# Substitutions in a nanobody against a DUF3299 protein

The target is a DUF3299 domain-containing protein from Bacteroidota.

Target sequence: MLRSFIICMLTASMASAQTEITWKTLGDVKFTDKYSEEVEAYYYYPHFGPTVKDLDGQEVYIKGYMLPINPKENIYILSKYPYASCFFCGNGGPESIVELKLRPDHPKFRMDQIVTIKGRLKLNRDDIYQCNYILEDATVY

Starting nanobody, numbered sequentially along the chain: QVQLVESGGALVQPGGSLRLSCAASGFGKDILGTRWYRQAPGKEREWVAGMRDLDEKTSYEDSVKGRFTISRDDARNTVYLQMNSLKPEDTAVYYCNVGPGRAYWGQGTQVTVSS

Here is the predicted structure of the unmutated complex.
Amino acid sequence: MLRSFIICMLTASMASAQTEITWKTLGDVKFTDKYSEEVEAYYYYPHFGPTVKDLDGQEVYIKGYMLPINPKENIYILSKYPYASCFFCGNGGPESIVELKLRPDHPKFRMDQIVTIKGRLKLNRDDIYQCNYILEDATVY
Amino acid sequence: QVQLVESGGALVQPGGSLRLSCAASGFGKDILGTRWYRQAPGKEREWVAGMRDLDEKTSYEDSVKGRFTISRDDARNTVYLQMNSLKPEDTAVYYCNVGPGRAYWGQGTQVTVSS
Repeated sequence: MLRSFIICMLTASMASAQTEITWKTLGDVKFTDKYSEEVEAYYYYPHFGPTVKDLDGQEVYIKGYMLPINPKENIYILSKYPYASCFFCGNGGPESIVELKLRPDHPKFRMDQIVTIKGRLKLNRDDIYQCNYILEDATVY
Repeated sequence: QVQLVESGGALVQPGGSLRLSCAASGFGKDILGTRWYRQAPGKEREWVAGMRDLDEKTSYEDSVKGRFTISRDDARNTVYLQMNSLKPEDTAVYYCNVGPGRAYWGQGTQVTVSS
């Protein structure tokens, strides 16, 4: 009985898995109205669900519409919807946009360019000047 | 200092007109769009109209198209909602919603359309 040992080199590749997420994933949030004395106005206060909480700080990638709103001031948004029908015109809630902190070597983008962006997901509850979802160290995937 | 004040609400007869104002200061380059919402008694807040900051393109809920017009005066940091041909079903508190992805609104302004 001749046993051929095929040594499968199972290098346990312990590379951190990048997680693909969708806009359905980011939909795991509810909002309440909260008053800010700093701005003397109401804003959407997020109550993040367990799915997005488990992803906080993780490297993820998501496909959406690139909105280079103000490249001069480094303002880039990834959106579930094209600019003509996005959150800024009243379609969808705050969960339908992601603020991008792009790496400096990123390419130029067109408005509504469909892209997949990779970055570290940050859940923003308390900084009222930023989106609820942020991708840090973001780049094209 | 950020400030946001909705105003211009009044009692008006059906078929009448009103102009609502949204005076927003301290939002500078952080305003990415202005949206008007309304809330009737016992109902959820609903979207009415929006304007994109970059190109000022506008959009409207079907029930107000052709009757309402959103416009902006950058010198005064004010967005307007011109409401014409008002109907009783337009009765609501109107809110101006501004800002980046984390949007803001004030106390609202009451519009009442009644004979």

All structures and outcomes here are computational predictions of the interface, not measurements.

## CDR1, CDR2 and neighboring contacts

What follows from R35W with R52E? The binder's Arg35 lies along target residues Phe87 to Gly90, its Arg52 meets the target's Tyr83 and Cys89, and both hydrogen-bond to the target backbone.

The calculation strongly disfavors the pair, and the starting design remains the current lead. No reliable binding pose emerges, possibly because both backbone bonds are disrupted.

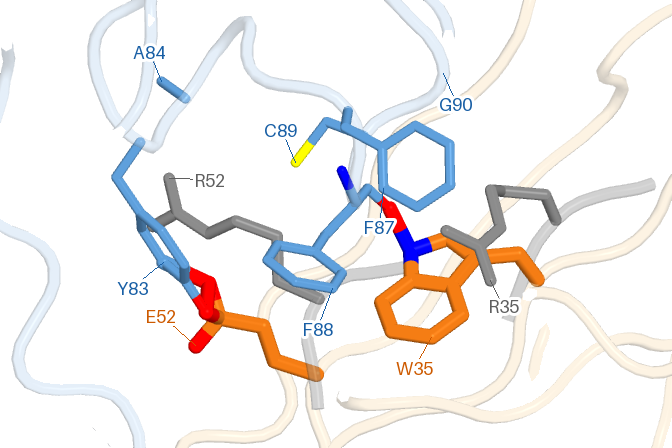
R35W and R52E near target Tyr83, Phe87 and Cys89, with old side chains gray, new ones orange and target residues blue. Here and below, any dashes link polar atoms that lie close in one sampled model; the text follows the consensus of the predictions, so the two can differ.

Does K57G matter, given that the binder's Lys57, in CDR2, makes no lasting target contact?

Predicted affinity rises, and this variant becomes the current lead. Gly57 makes no lasting contact either, but the binder's Arg52 gains a hydrogen bond to the backbone of target Ala84, and its Leu54 reaches target Ile69. Glycine may let the loop settle differently.

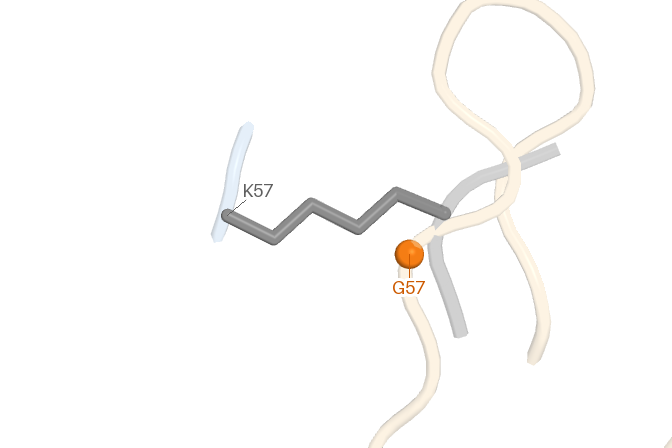
K57G, with no target residue near enough to draw.

How do L32I and G101A fare? Leu32 in CDR1 rests against the target's Ile69 and Phe88, while Gly101 in CDR3 only grazes target residues including Phe87 and Cys131.

Predicted affinity is essentially unchanged, so neither is kept. Ile32 preserves both contacts, as suits a similar hydrophobic side chain, and Ala101 meets the target's Gln130 and Cys131.

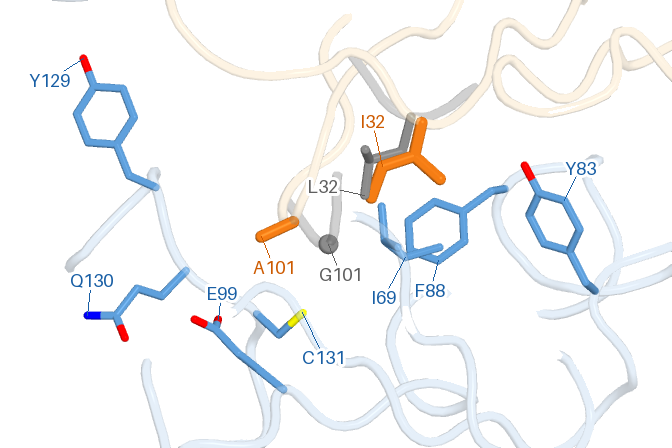
L32I and G101A with target Ile69, Phe88, Gln130 and Cys131.

What about K29E with L54F? Lys29 in CDR1 forms a salt bridge with target Glu73. Leu54 in CDR2 touches the target's Ile69 and Tyr83, hydrogen-bonding to the latter through its own backbone.

The pair is computed to be unfavorable. Glu29 puts a like charge beside Glu73, and Phe54 retains only the packing against Tyr83. Either substitution could be responsible.

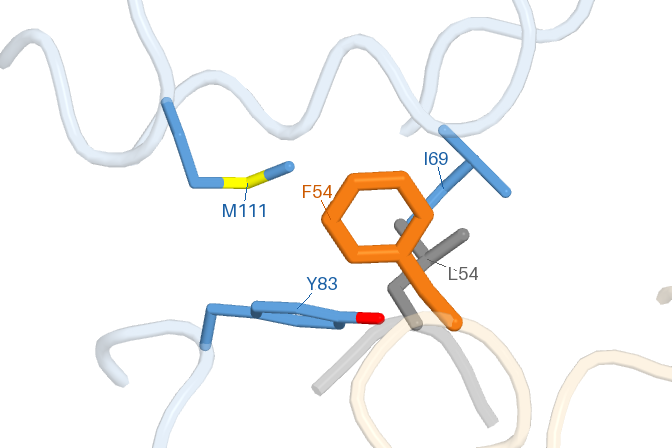
L54F beside target Ile69, Tyr83 and Met111.

What happens with K29F and R52Y, which replace the binder's partner for target Glu73 and its arginine against target Tyr83, Ala84 and Cys89?

Predicted affinity falls sharply, and the nanobody cannot be placed with confidence. Aromatic rings probably cannot reproduce the polar contacts of these flexible, charged side chains.

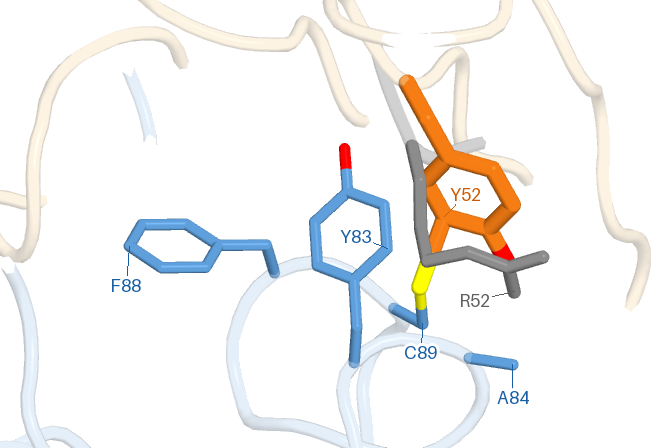
R52Y with target Tyr83, Ala84 and Cys89.

How does L54N with A103M compare? The binder's Leu54 contacts target Ile69 and Tyr83, and Ala103 in CDR3 sits against target Tyr44 and Phe87.

This variant is disfavored by the calculation. Asn54 hydrogen-bonds to Tyr83 but leaves Ile69, while Met103 adds target Pro94 and a backbone bond with Tyr44. The binder's Arg35 and Trp47 lose their bonds to the target backbone, suggesting that local gains disturb the wider fit.

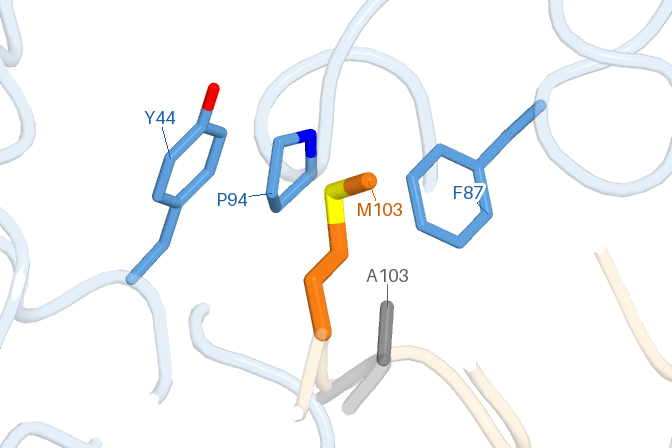
A103M among target Tyr44, Phe87 and Pro94.

What do T34S and Y104V do? Thr34 in CDR1 brushes target Phe88. Tyr104 in CDR3 covers the target's Val39, Ala41 and Tyr43 and hydrogen-bonds to the backbone of its Ile128.

The calculation shows no clear preference, and the current lead stays. Ser34 still brushes Phe88, and Val104 keeps Ala41 and Tyr43. Although several contacts disappear, the tyrosine ring appears dispensable.

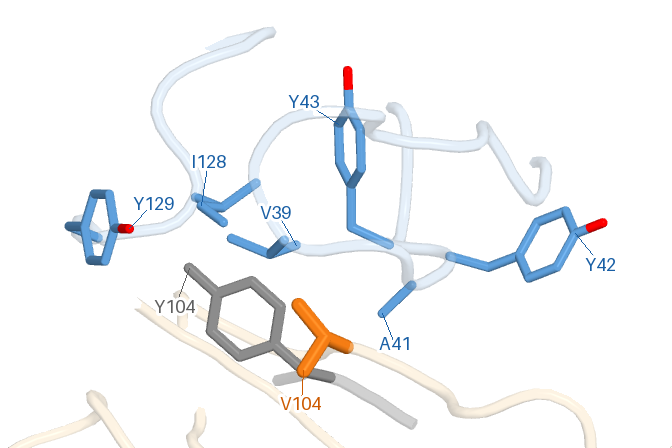
Y104V near target Val39, Ala41, Tyr43 and Ile128.

What is the effect of R52I alone, where the binder's arginine touches target Tyr83 and Cys89 and bonds to the backbone of target Ala84?

Predicted affinity falls. Ile52 keeps Tyr83 and Cys89 but loses Ala84. The binder's Leu54 also lets go of Tyr83, although its Asp55 gains a hydrogen bond there. Arginine's reach and hydrogen-bonding tip likely help organize this loop.

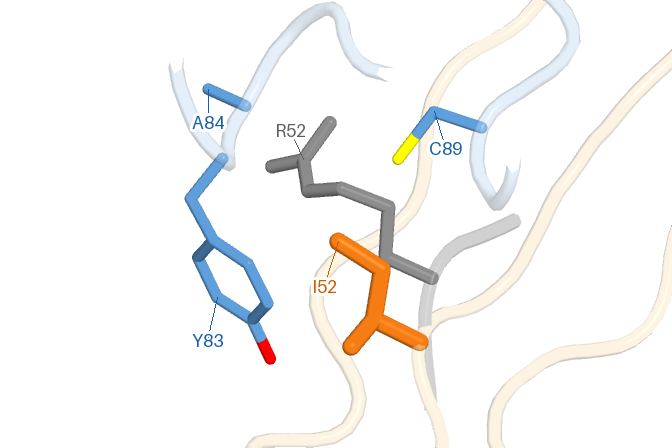
R52I against target Tyr83, Ala84 and Cys89.

How does the interface respond to G50L in CDR2, where glycine makes only glancing contact with target Cys89?

The substitution is computed to be highly unfavorable, with no dependable pose. There may simply be no room for a leucine side chain.

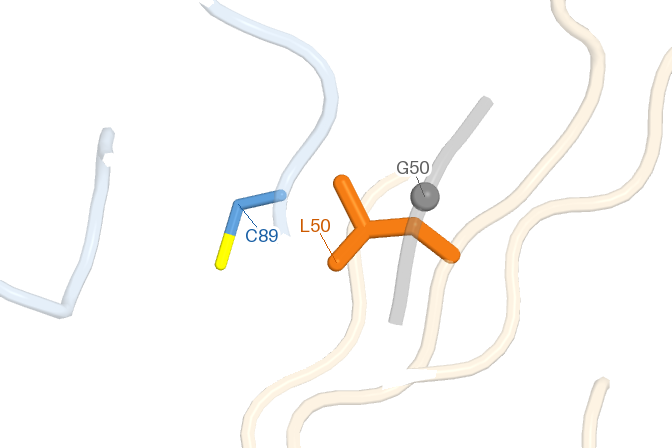
G50L next to target Cys89.

What comes of R35G with R102Y? The binder's Arg35 lines target Phe87 to Gly90. Arg102 in CDR3 touches the target's Tyr43 and Ile128 and bonds to its backbone at Asn124, Arg125 and Asp127.

Predicted affinity holds about level, and the pair is not adopted. Gly35 has no stable contact, Tyr102 meets target Ile128 and Tyr129, and the binder's Trp47 and Arg52 lose hydrogen bonds. The contacts do not explain why these losses cost so little.

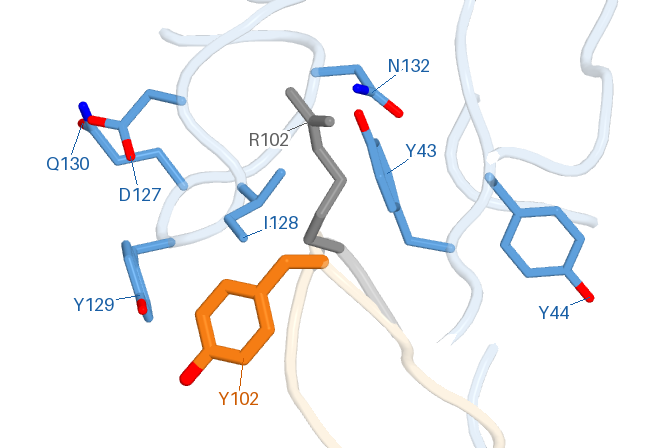
R102Y with target Tyr43, Asp127, Ile128 and Tyr129.

Where does L32E with R52Y leave the design? The binder's Leu32 contacts target Ile69 and Phe88, and its Arg52 contacts target Tyr83, Ala84 and Cys89.

The calculation heavily disfavors this variant and finds no convincing pose. A carboxylate probably suits that hydrophobic patch poorly, but its effect cannot be separated from the loss of arginine.

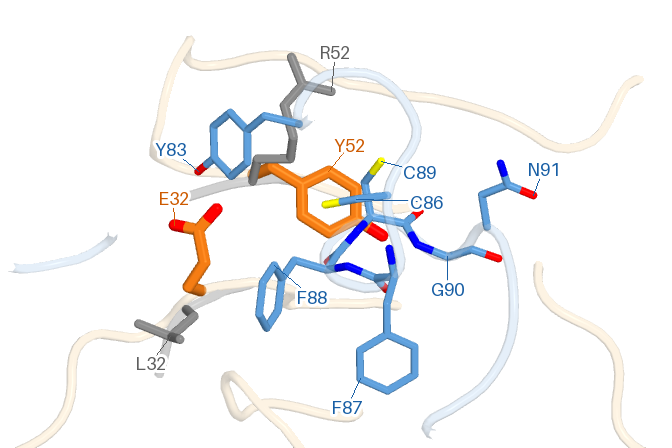
L32E and R52Y laid onto the earlier design's pose, near target Tyr83, Phe88 and Cys89.

## CDR3 and the target's aromatic residues

What results from G99F with Y104I, both in CDR3? Gly99 scarcely reaches target Phe88, while Tyr104 contacts target Val39, Ala41, Tyr43 and Ile128.

Predicted affinity rises greatly, and both substitutions join K57G in the current lead. Phe99 lies against target Phe87 and Phe88, whereas Ile104 keeps only Ala41. The binder's Lys29 and Pro100 also engage target Tyr129. Burying aromatic surface is a plausible reason, though neither substitution is tested alone.

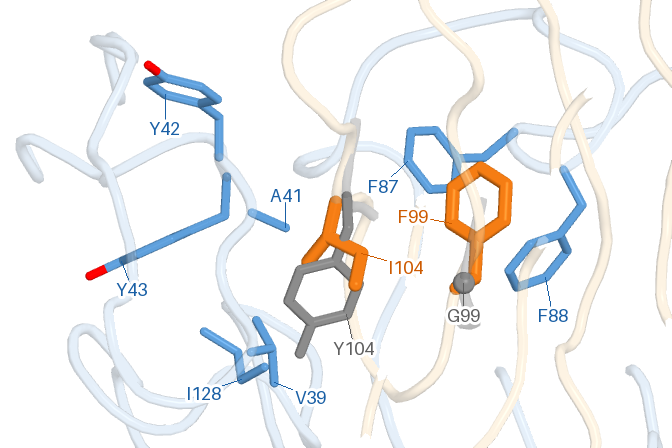
G99F and Y104I with target Ala41, Tyr43, Phe87 and Phe88.

How do G33S and G101S fare? Gly33 in CDR1 has no persistent contact, and the binder's Gly101 now shares a backbone hydrogen bond with target Cys131.

Together they are computed to be very unfavorable. Ser33 touches target Phe88, which the binder's Leu32 loses, and Ser101 trades Cys131 for target Ile128 and Tyr129. The added side chains may displace closely fitted loops.

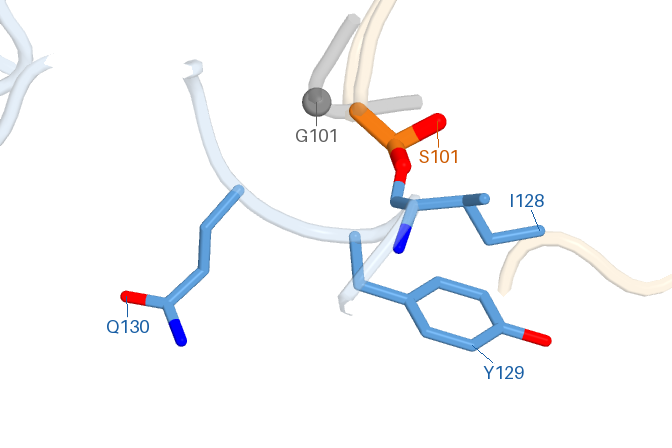
G101S near target Ile128, Tyr129 and Gln130.

What does G101S do by itself, at the binder glycine bonded to target Cys131?

Predicted affinity falls, though less steeply, suggesting that G33S adds to the pair's penalty. Ser101 still touches Cys131 but bonds to the backbone of target Tyr129 instead, and the binder's Lys29 and Pro100 lose Tyr129. Since G101A is tolerated alongside L32I in the earlier lead, the preference for glycine may depend on the present loop arrangement.

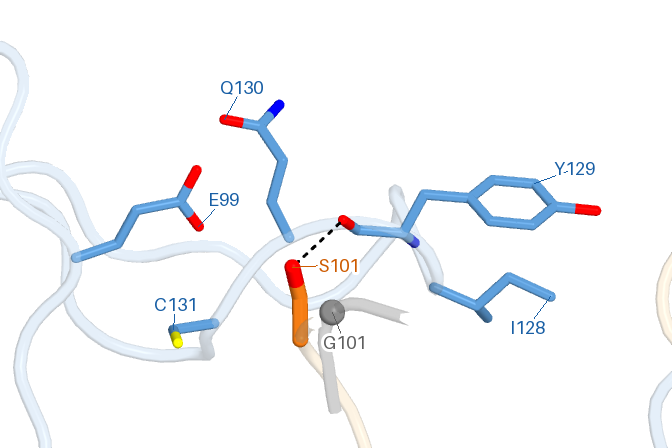
G101S with target Tyr129, Gln130 and Cys131.

## Hydrophobic contacts in CDR2 and CDR3

What about L54F alone, where the binder's leucine rests on target Tyr83 and bonds to it through its backbone?

The calculation disfavors it. Phe54 moves to target Ile69 and Asn70, while the binder's Arg52 loses target Ala84 and hydrogen-bonds to Tyr83. Every replacement tried at position 54 loses the backbone bond, so leucine's shape may be what positions this loop.

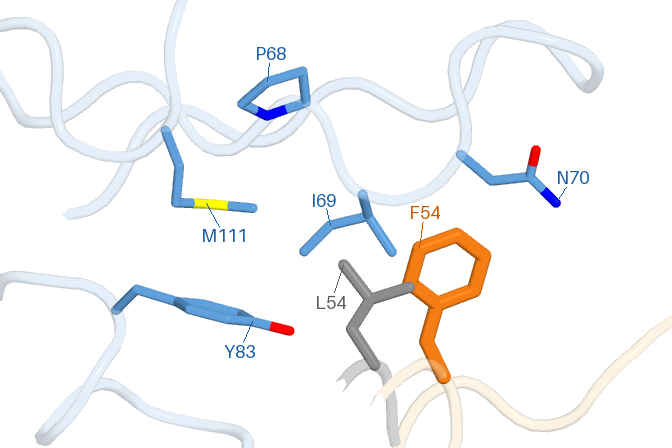
L54F among target Ile69, Asn70 and Tyr83.

How does A103Q compare with the binder's small alanine against target Tyr44?

It is computed to be unfavorable. Gln103 adds target Phe87, Pro94 and a backbone bond with Tyr44, yet the binder's Ser59, Arg102 and Ile104 each lose a contact. As with methionine, a longer side chain seems to gain contacts at other residues' expense.

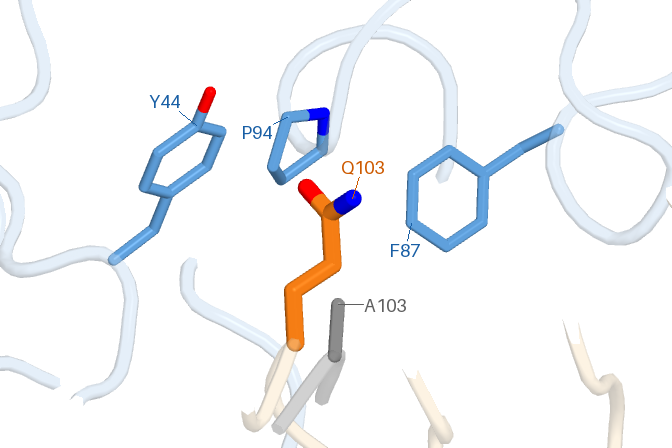
A103Q beside target Tyr44, Phe87 and Pro94.

What follows from F99W, which enlarges the binder's ring against target Phe87 and Phe88?

Predicted affinity falls. Trp99 keeps both partners and reaches target Ile97 and Cys131, but the binder's Arg102 loses bonds to the target backbone at Tyr44 and Gln130. The larger ring may push CDR3 out of position.

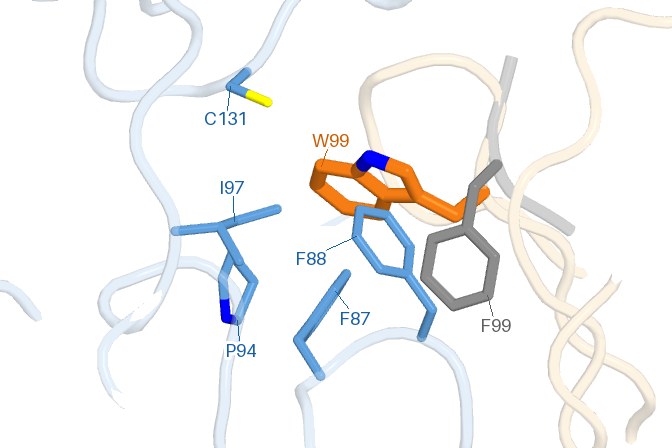
F99W with target Phe87, Phe88, Ile97 and Cys131.

Does I104L make a difference, where the binder's isoleucine touches target Ala41?

The substitution is computed to be about neutral and is not kept. Leu104 meets target Tyr43 instead. The binder's Arg35 gains bonds to the target backbone while its Arg52 and Ser59 lose theirs, changes that may offset each other.

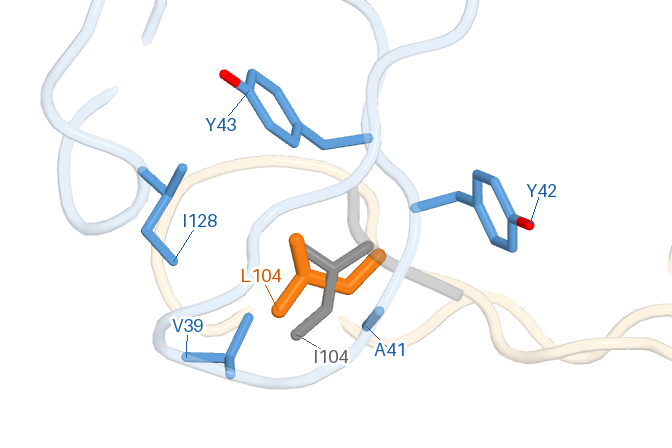
I104L near target Ala41 and Tyr43.

## The whole interface

The best design carries K57G, G99F and Y104I. The calculation strongly favors it over the start, with moderate confidence in the predicted interface.

Final sequence: QVQLVESGGALVQPGGSLRLSCAASGFGKDILGTRWYRQAPGKEREWVAGMRDLDEGTSYEDSVKGRFTISRDDARNTVYLQMNSLKPEDTAVYYCNVFPGRAIWGQGTQVTVSS

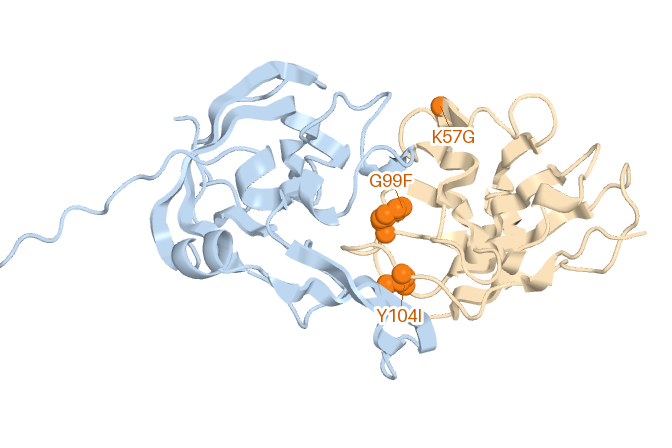
The final complex, with the target pale blue, the binder pale orange and the side chains that differ from the start as orange spheres.

The predictions favor a binder that combines hydrophobic packing with hydrogen bonds to the target's loop backbones. Around the target's Tyr83 to Gly90, that means a phenylalanine-sized ring at binder position 99, an aliphatic residue at 32, arginine at 52 and leucine at 54. The binder's Arg35 and Arg102 bond to the target backbone too, although replacing them together is about neutral in an earlier lead. Framework residues Arg45, Trp47 and Trp105 also carry modelled contacts but remain untested.

Elsewhere on the binder, the predictions favor glycine at 50, 57, 101 and probably 33, and alanine at 103, while 104 accepts either isoleucine or leucine. They argue against added bulk at 50, 54 and 103, tryptophan at 99 and, less certainly, negative charge at 29 or 32.